Scientist: Our target is a peptidoglycan binding-like domain-containing protein from Nostocales, possibly just one domain of it, and the binder is a nanobody.

The target sequence is: MSANVQTSQSLPTLQSGNTGEAVRYLQRILNCLSYGPVATDANFGPQTETAVKNFQSNYPPLAVDGVVGSQTWWQIVRVFADSSFCNNSAK

The starting nanobody is: QVQLVESGGGLVQPRGSLRLSCAASGFTSSFFNVSWYRQAPGKEREMVSTIFNLKDETNYSDSVKGRFTISRDNAKNTVYLHMNSLKPEDTAVYYCNARYNYGNPWGQGTQVTVSS

Computed backbone of the complex, before any changes:
Amino acid sequence: MSANVQTSQSLPTLQSGNTGEAVRYLQRILNCLSYGPVATDANFGPQTETAVKNFQSNYPPLAVDGVVGSQTWWQIVRVFADSSFCNNSAK
Amino acid sequence: QVQLVESGGGLVQPRGSLRLSCAASGFTSSFFNVSWYRQAPGKEREMVSTIFNLKDETNYSDSVKGRFTISRDNAKNTVYLHMNSLKPEDTAVYYCNARYNYGNPWGQGTQVTVSS
């Protein structure tokens, strides 16, 4: 039980067919990281799955399976944190 | 090191067509994604379309789906945005952007103006 107290850092596993605000959050991050355009509709559909698989393929050793588990989430959060908070630095 | 140069913008009548080009220099094989963005006066920059490295899969915003097509020519190190059925609402500066291991370069932009 205590080994899982890190639940405050655990994010839900998301995949095709899932819905909800965690999906919308993922979609916003994917857009911000240039893996969009993905509708931010809280429905994990084909556009979202395409974006996730492409993210995974760019960050070995992630499995390229379209499933956002803990390893994929941690990589997304790391890239998001390092990306000048997803601002457009083209200016 | 990596530079992106957009071209192909111009003035076009409604329902017309244009092809934008995004040519990359500095290397040939490391891009993860290439995206087109646009920014109209007084609006936030918005993503229009992306072509991905994995199988050249593509995503489009709802506002351009069915009218715009993104494609890649690896021999020329160039990504295209084919724009058809243009509307005044498509008037904007169009930018290409790439994601790769060591950077996220932007081009300088190319103006597209759809007259009424």

Where is the site?

Colleague: It covers the target's loop from Ser34 to Val38 and a helical face including Gln47, Thr50, Asn54 and Asn58. Numbering runs sequentially along each chain, without an antibody scheme. All structures and binding effects here are computed and would need confirming by experiment.

Scientist: Each design is compared with the reference, the best so far. What does Phe52Ser do in the binder's CDR2?

Colleague: Predicted affinity decreases sharply. Phe52 rests against the target's Tyr35, Thr50 and Asn54, whereas the serine design has no reliable pose. Serine is probably too small to cover that surface.

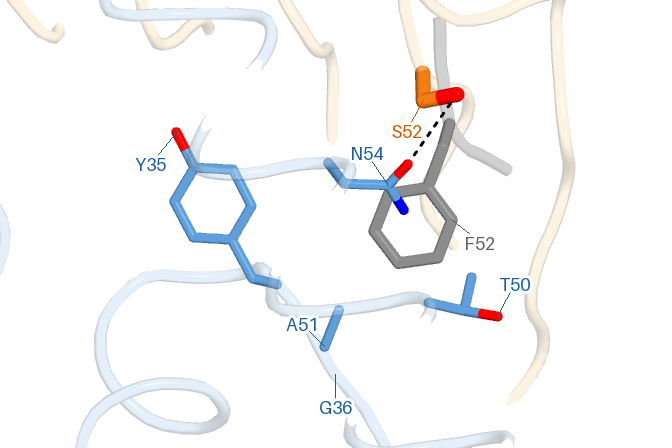
Phe52Ser near target Tyr35, Thr50 and Asn54, with the old side chain gray, the new one orange and target residues blue. Each close-up shows one of several predicted models, with close polar atoms joined by dashes; the description keeps to bonds found in a majority of the models.

Scientist: And Ser35Thr in CDR1 with Arg99Ile in CDR3?

Colleague: Computed binding goes far down, with no dependable pose. The original residues only graze target Ser34 and Leu33, respectively, so lost contacts hardly explain it.

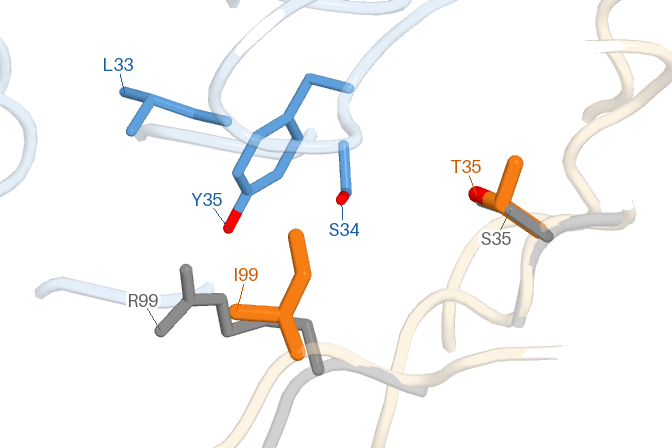
Ser35Thr and Arg99Ile overlaid on the reference pose, near target Leu33, Ser34 and Tyr35.

Scientist: What about Thr50Leu and Leu54Tyr, both in CDR2?

Colleague: They are predicted to weaken binding greatly, leaving the pose uncertain. Binder Thr50 hydrogen-bonds to the backbone of target Gly36, which leucine's side chain cannot do. Binder Leu54 lies against target Asn54 and Ser57, where tyrosine may fit poorly. Either could be responsible.

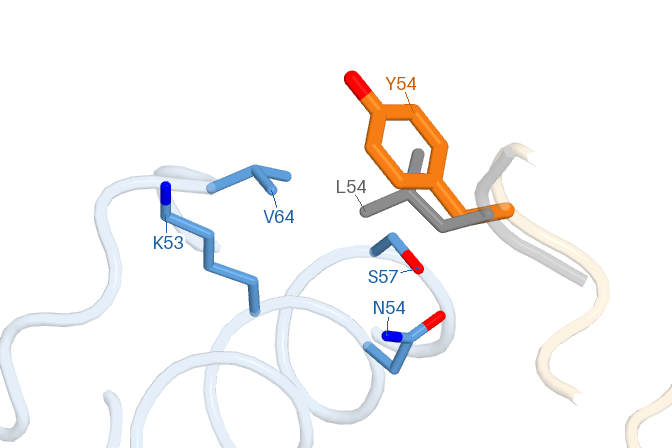
Leu54Tyr overlaid on the reference pose, near target Lys53, Asn54 and Ser57.

Scientist: Suppose we combine Phe52Pro with Asn104Asp in CDR3?

Colleague: The modelled interaction gets much weaker, and no clear pose emerges. Proline removes the aromatic ring and constrains the backbone. Binder Asn104 only brushes target Ser34, though the added charge could matter too.

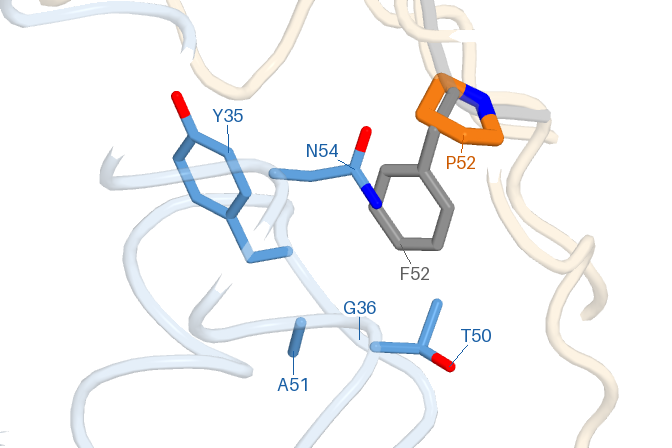
Phe52Pro overlaid on the reference pose, near target Tyr35, Thr50 and Asn54.

Scientist: How does Phe32Gln in CDR1 fare with Tyr102Asn in CDR3?

Colleague: Predicted affinity increases, making this the reference. Gln32 leans on target Asn58 as phenylalanine did, and binder position 102 has no stable contact either way. An amide may suit that polar neighbor better, but neither mutation can be credited alone.

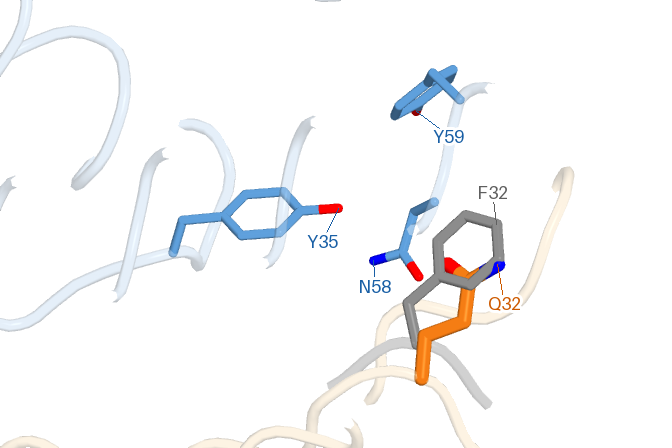
Phe32Gln near target Tyr35, Asn58 and Tyr59.

Scientist: What happens with Thr50Arg and Glu57Leu in CDR2?

Colleague: Computed binding drops steeply, without a trustworthy pose. Long, charged arginine replaces the threonine bonded to target Gly36, and leucine cannot reproduce the glutamate's hydrogen bond to target Asn54. Both polar links are probably disrupted.

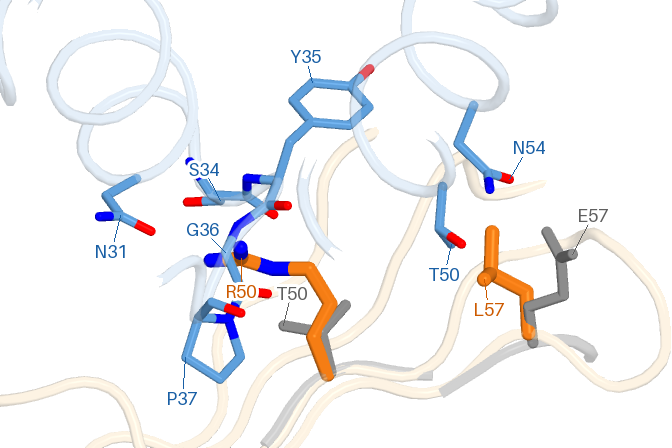
Thr50Arg and Glu57Leu overlaid on the reference pose, near target Gly36, Thr50 and Asn54.

Scientist: And Ser35Pro together with Phe52Tyr?

Colleague: Predicted affinity is about unchanged, so the reference stays. Tyr52 keeps the ring's packing and adds hydrogen bonds to the backbone of target Tyr35 and Gly36. Binder Pro35 still just skims target Ser34, while binder Arg99 gains contact with target Phe85. Another aromatic seems tolerated, but extra contacts need not bring a net gain.

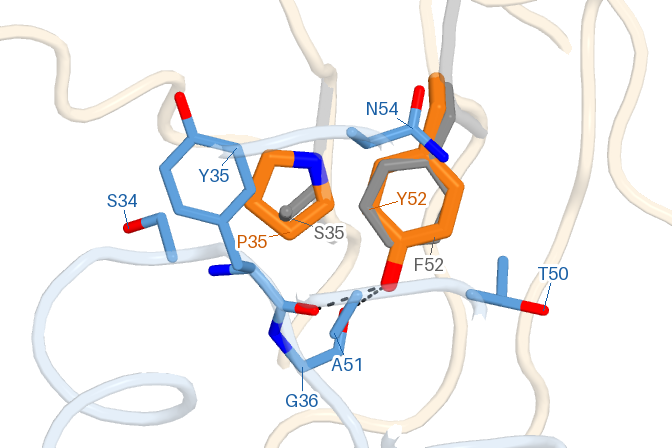
Phe52Tyr and Ser35Pro near target Ser34, Tyr35, Gly36 and Asn54.

Scientist: What comes of Thr50Val with Leu54Met?

Colleague: The pair is predicted to diminish binding severely, and the pose is unresolved. Valine has threonine's shape but lacks the hydroxyl to bond with target Gly36. Flexible methionine may also sit less well than leucine against target Lys53 and Asn54.

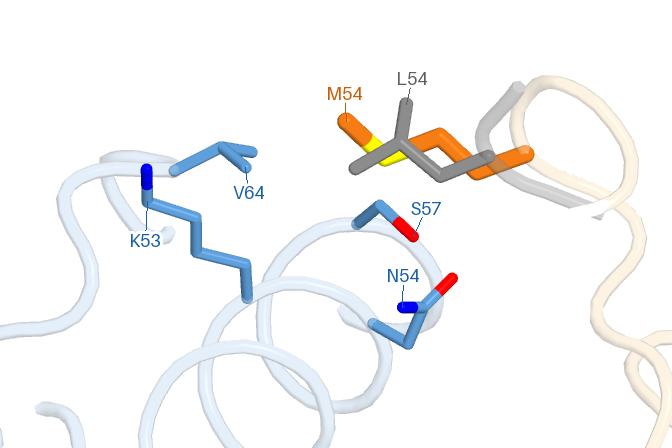
Leu54Met near target Lys53, Asn54 and Ser57.

Scientist: What about Gly103Lys alone, in CDR3?

Colleague: The modelled interaction gets stronger, and this becomes the reference. Neither residue touches the target consistently, so contacts don't explain it. An effect on loop shape or charge is possible.

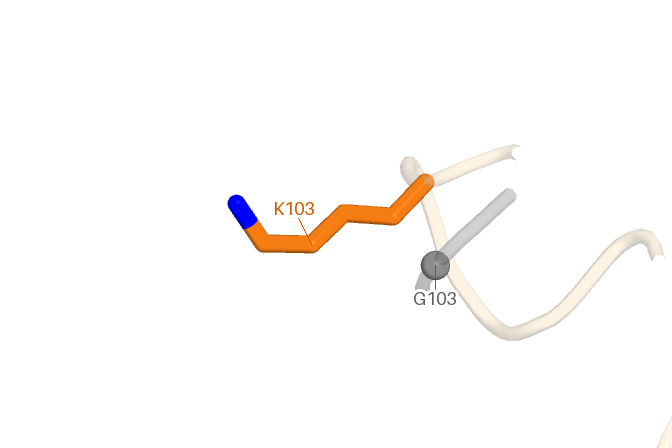
Gly103Lys, with no target residue close enough to draw.

Scientist: How about Leu54Pro with Asn104Ser?

Colleague: Predicted affinity decreases greatly. Pro54 loses leucine's packing on target Lys53 and Asn54, along with the backbone hydrogen bond to the latter. Ser104 loses the bond that asparagine makes to target Ser34 in the reference, and binder Asn33 comes off target Tyr35. Both parts of the site seem to loosen.

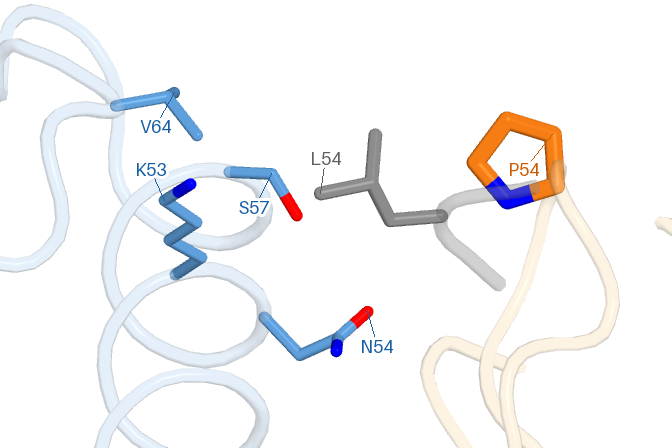
Leu54Pro near target Lys53, Asn54 and Ser57.

Scientist: And Glu57Thr combined with Arg99Leu?

Colleague: Computed binding goes up, and both carry forward. Thr57 keeps the hydrogen bond to target Asn54, though not the packing on target Thr50. Leu99 gives up arginine's bond to the backbone of target Leu33 but stays against Tyr35. Leucine may suit that aromatic surface, and burying less charge could help, but the two effects aren't separated.

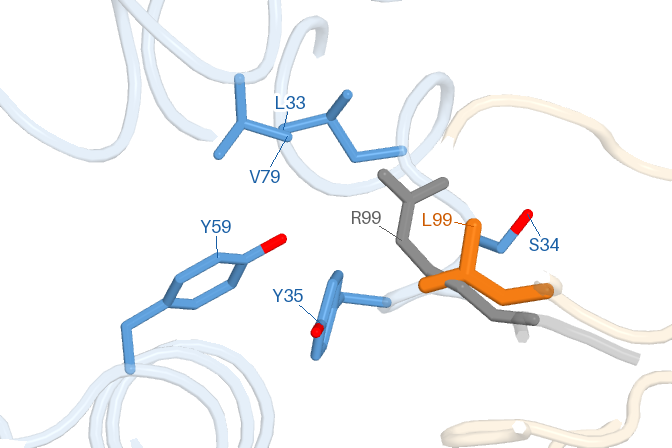
Arg99Leu near target Leu33, Ser34 and Tyr35.

Scientist: What do Thr58Arg in CDR2 and Asn102Gln do?

Colleague: They are predicted to weaken binding substantially, with no convincing pose. Binder Thr58 scarcely reaches target Thr50, and binder Asn102 only grazes target Asp82, Ser83 and Ser84. Such light contacts leave the cause unclear.

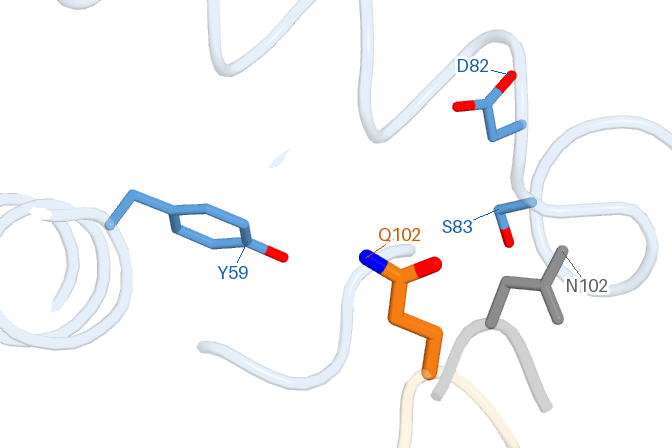
Asn102Gln overlaid on the reference pose, near target Tyr59, Asp82 and Ser83.

Scientist: Then Phe52Asn with Asn101Gly in CDR3?

Colleague: The modelled interaction gets far weaker, and its geometry is uncertain. Binder Asn101 has no lasting target contact, so suspicion falls on losing the ring against target Tyr35, although glycine could also loosen CDR3.

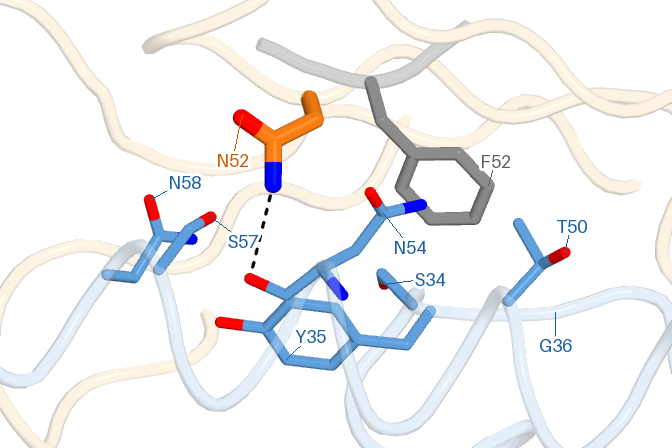
Phe52Asn near target Tyr35, Thr50 and Asn54.

Scientist: What does Thr57Leu do by itself?

Colleague: Computed binding goes down a long way. Leucine touches target Thr50 but forfeits the hydrogen bond to target Asn54. Binder Asn33 shifts from target Ser34 and Tyr35 to Asn54, and binder Gln32 leaves target Asn58. Glutamate and threonine both supply the missing bond, which may hold the interface in register.

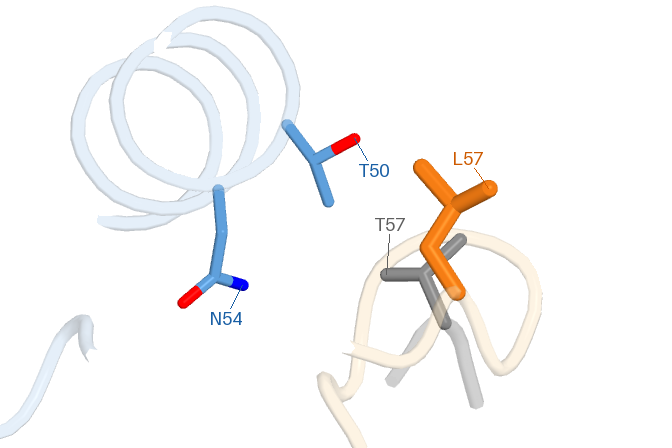
Thr57Leu near target Thr50 and Asn54.

Scientist: How about Phe31Ile in CDR1 with Asn104Arg?

Colleague: This is predicted to boost binding and becomes the reference. Arg104 retains asparagine's bond to target Ser34 and contact with Phe85, and adds packing on Ser34 and a bond to the backbone of target Cys32. Binder Trp106 loses its contact with Phe85. Arginine's reach plausibly helps, though Ile31, with no regular target contact before or after, may contribute indirectly.

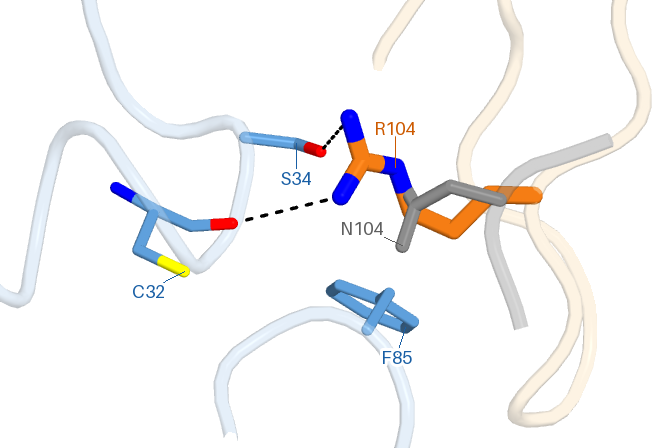
Asn104Arg near target Cys32, Ser34 and Phe85.

Scientist: And Asn53Ile with Leu54Asn, in CDR2?

Colleague: Predicted affinity falls heavily, and no pose is reliable. Binder Asn53 has only glancing contact with target Asn54, but Leu54 spans target Lys53, Asn54 and Ser57. A polar replacement may lose that packing, or the pair may reshape the loop.

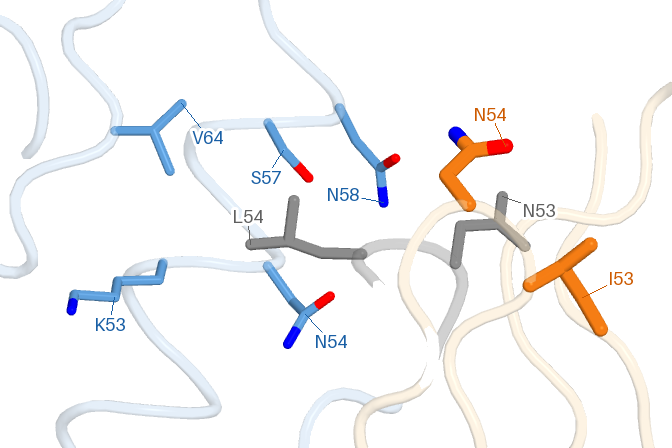
Asn53Ile and Leu54Asn overlaid on the reference pose, near target Lys53, Asn54 and Ser57.

Scientist: What if Phe52Asn comes with Tyr100Asp in CDR3?

Colleague: Computed binding goes down markedly, with the pose in doubt. Binder Tyr100 makes no persistent target contact, so the missing ring at 52 is the likelier cause, though it isn't isolated.

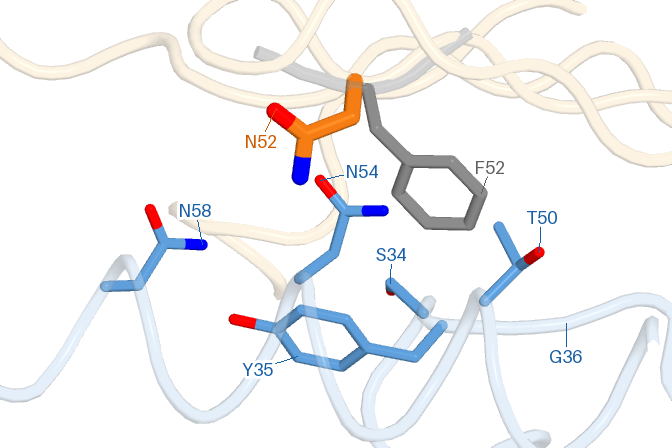
Phe52Asn overlaid on the reference pose, near target Tyr35, Thr50 and Asn54.

Scientist: And Phe52Asn with Lys55Asn in CDR2?

Colleague: The modelled interaction gets much weaker. Binder Asn52 hydrogen-bonds to target Asn54, Ser57 and Asn58, and binder position 55, previously out of contact, bonds to Ser57. Binder Asn33, Leu99 and Asn102 gain contacts too. However, the packing of 52 on target Tyr35 and Thr50 disappears, and binder Leu54 loses target Lys53 and Asn54. New polar bonds apparently cannot replace that fit.

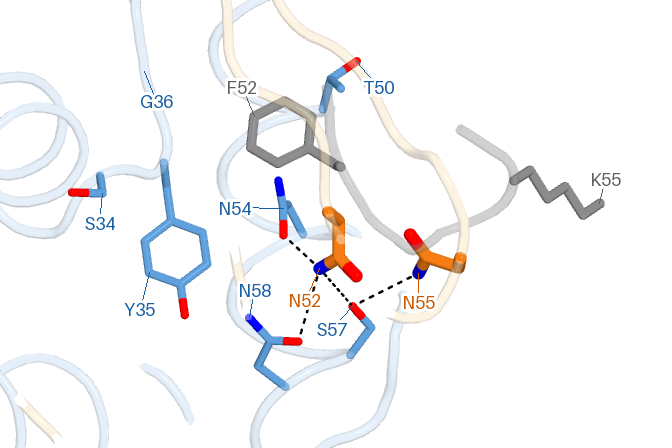
Phe52Asn and Lys55Asn near target Tyr35, Asn54, Ser57 and Asn58.

Scientist: Which design is best overall?

Colleague: The one carrying Phe31Ile, Phe32Gln, Glu57Thr, Arg99Leu, Tyr102Asn, Gly103Lys and Asn104Arg. Its predicted affinity is far above the start's, and its interface is modelled with confidence.

Its sequence is: QVQLVESGGGLVQPRGSLRLSCAASGFTSSIQNVSWYRQAPGKEREMVSTIFNLKDTTNYSDSVKGRFTISRDNAKNTVYLHMNSLKPEDTAVYYCNALYNNKRPWGQGTQVTVSS

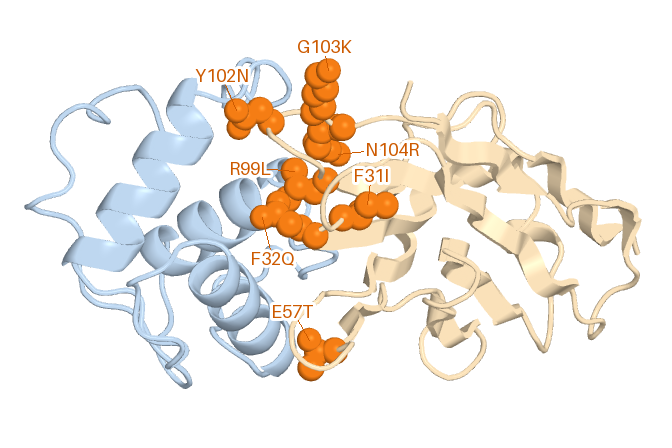
The final complex, with the target pale blue, the binder pale orange and side chains that differ from the start as orange spheres.

Scientist: So what does this target want from a binder?

Colleague: The predictions favor a CDR2 with an aromatic at 52 against target Tyr35, leucine at 54 along the helix, threonine at 50 bonding to target Gly36, and a polar residue at 57 bonding to target Asn54. Binder Asn33, Met47, Asn59, Tyr60 and Ser61 support it through the target's loop and Gln47. Around that core, the favored combination has Gln32 at target Asn58, Leu99 at target Tyr35, Arg104 reaching target Cys32, Ser34 and Phe85, and Lys103 without direct contact.

The predictions argue against small or nonaromatic residues at 52 and leucine at 57. They also caution against replacing binder Thr50 or Leu54, although those only change alongside other mutations. Above all, they favor keeping the central packing and its hydrogen bonds over simply adding contacts.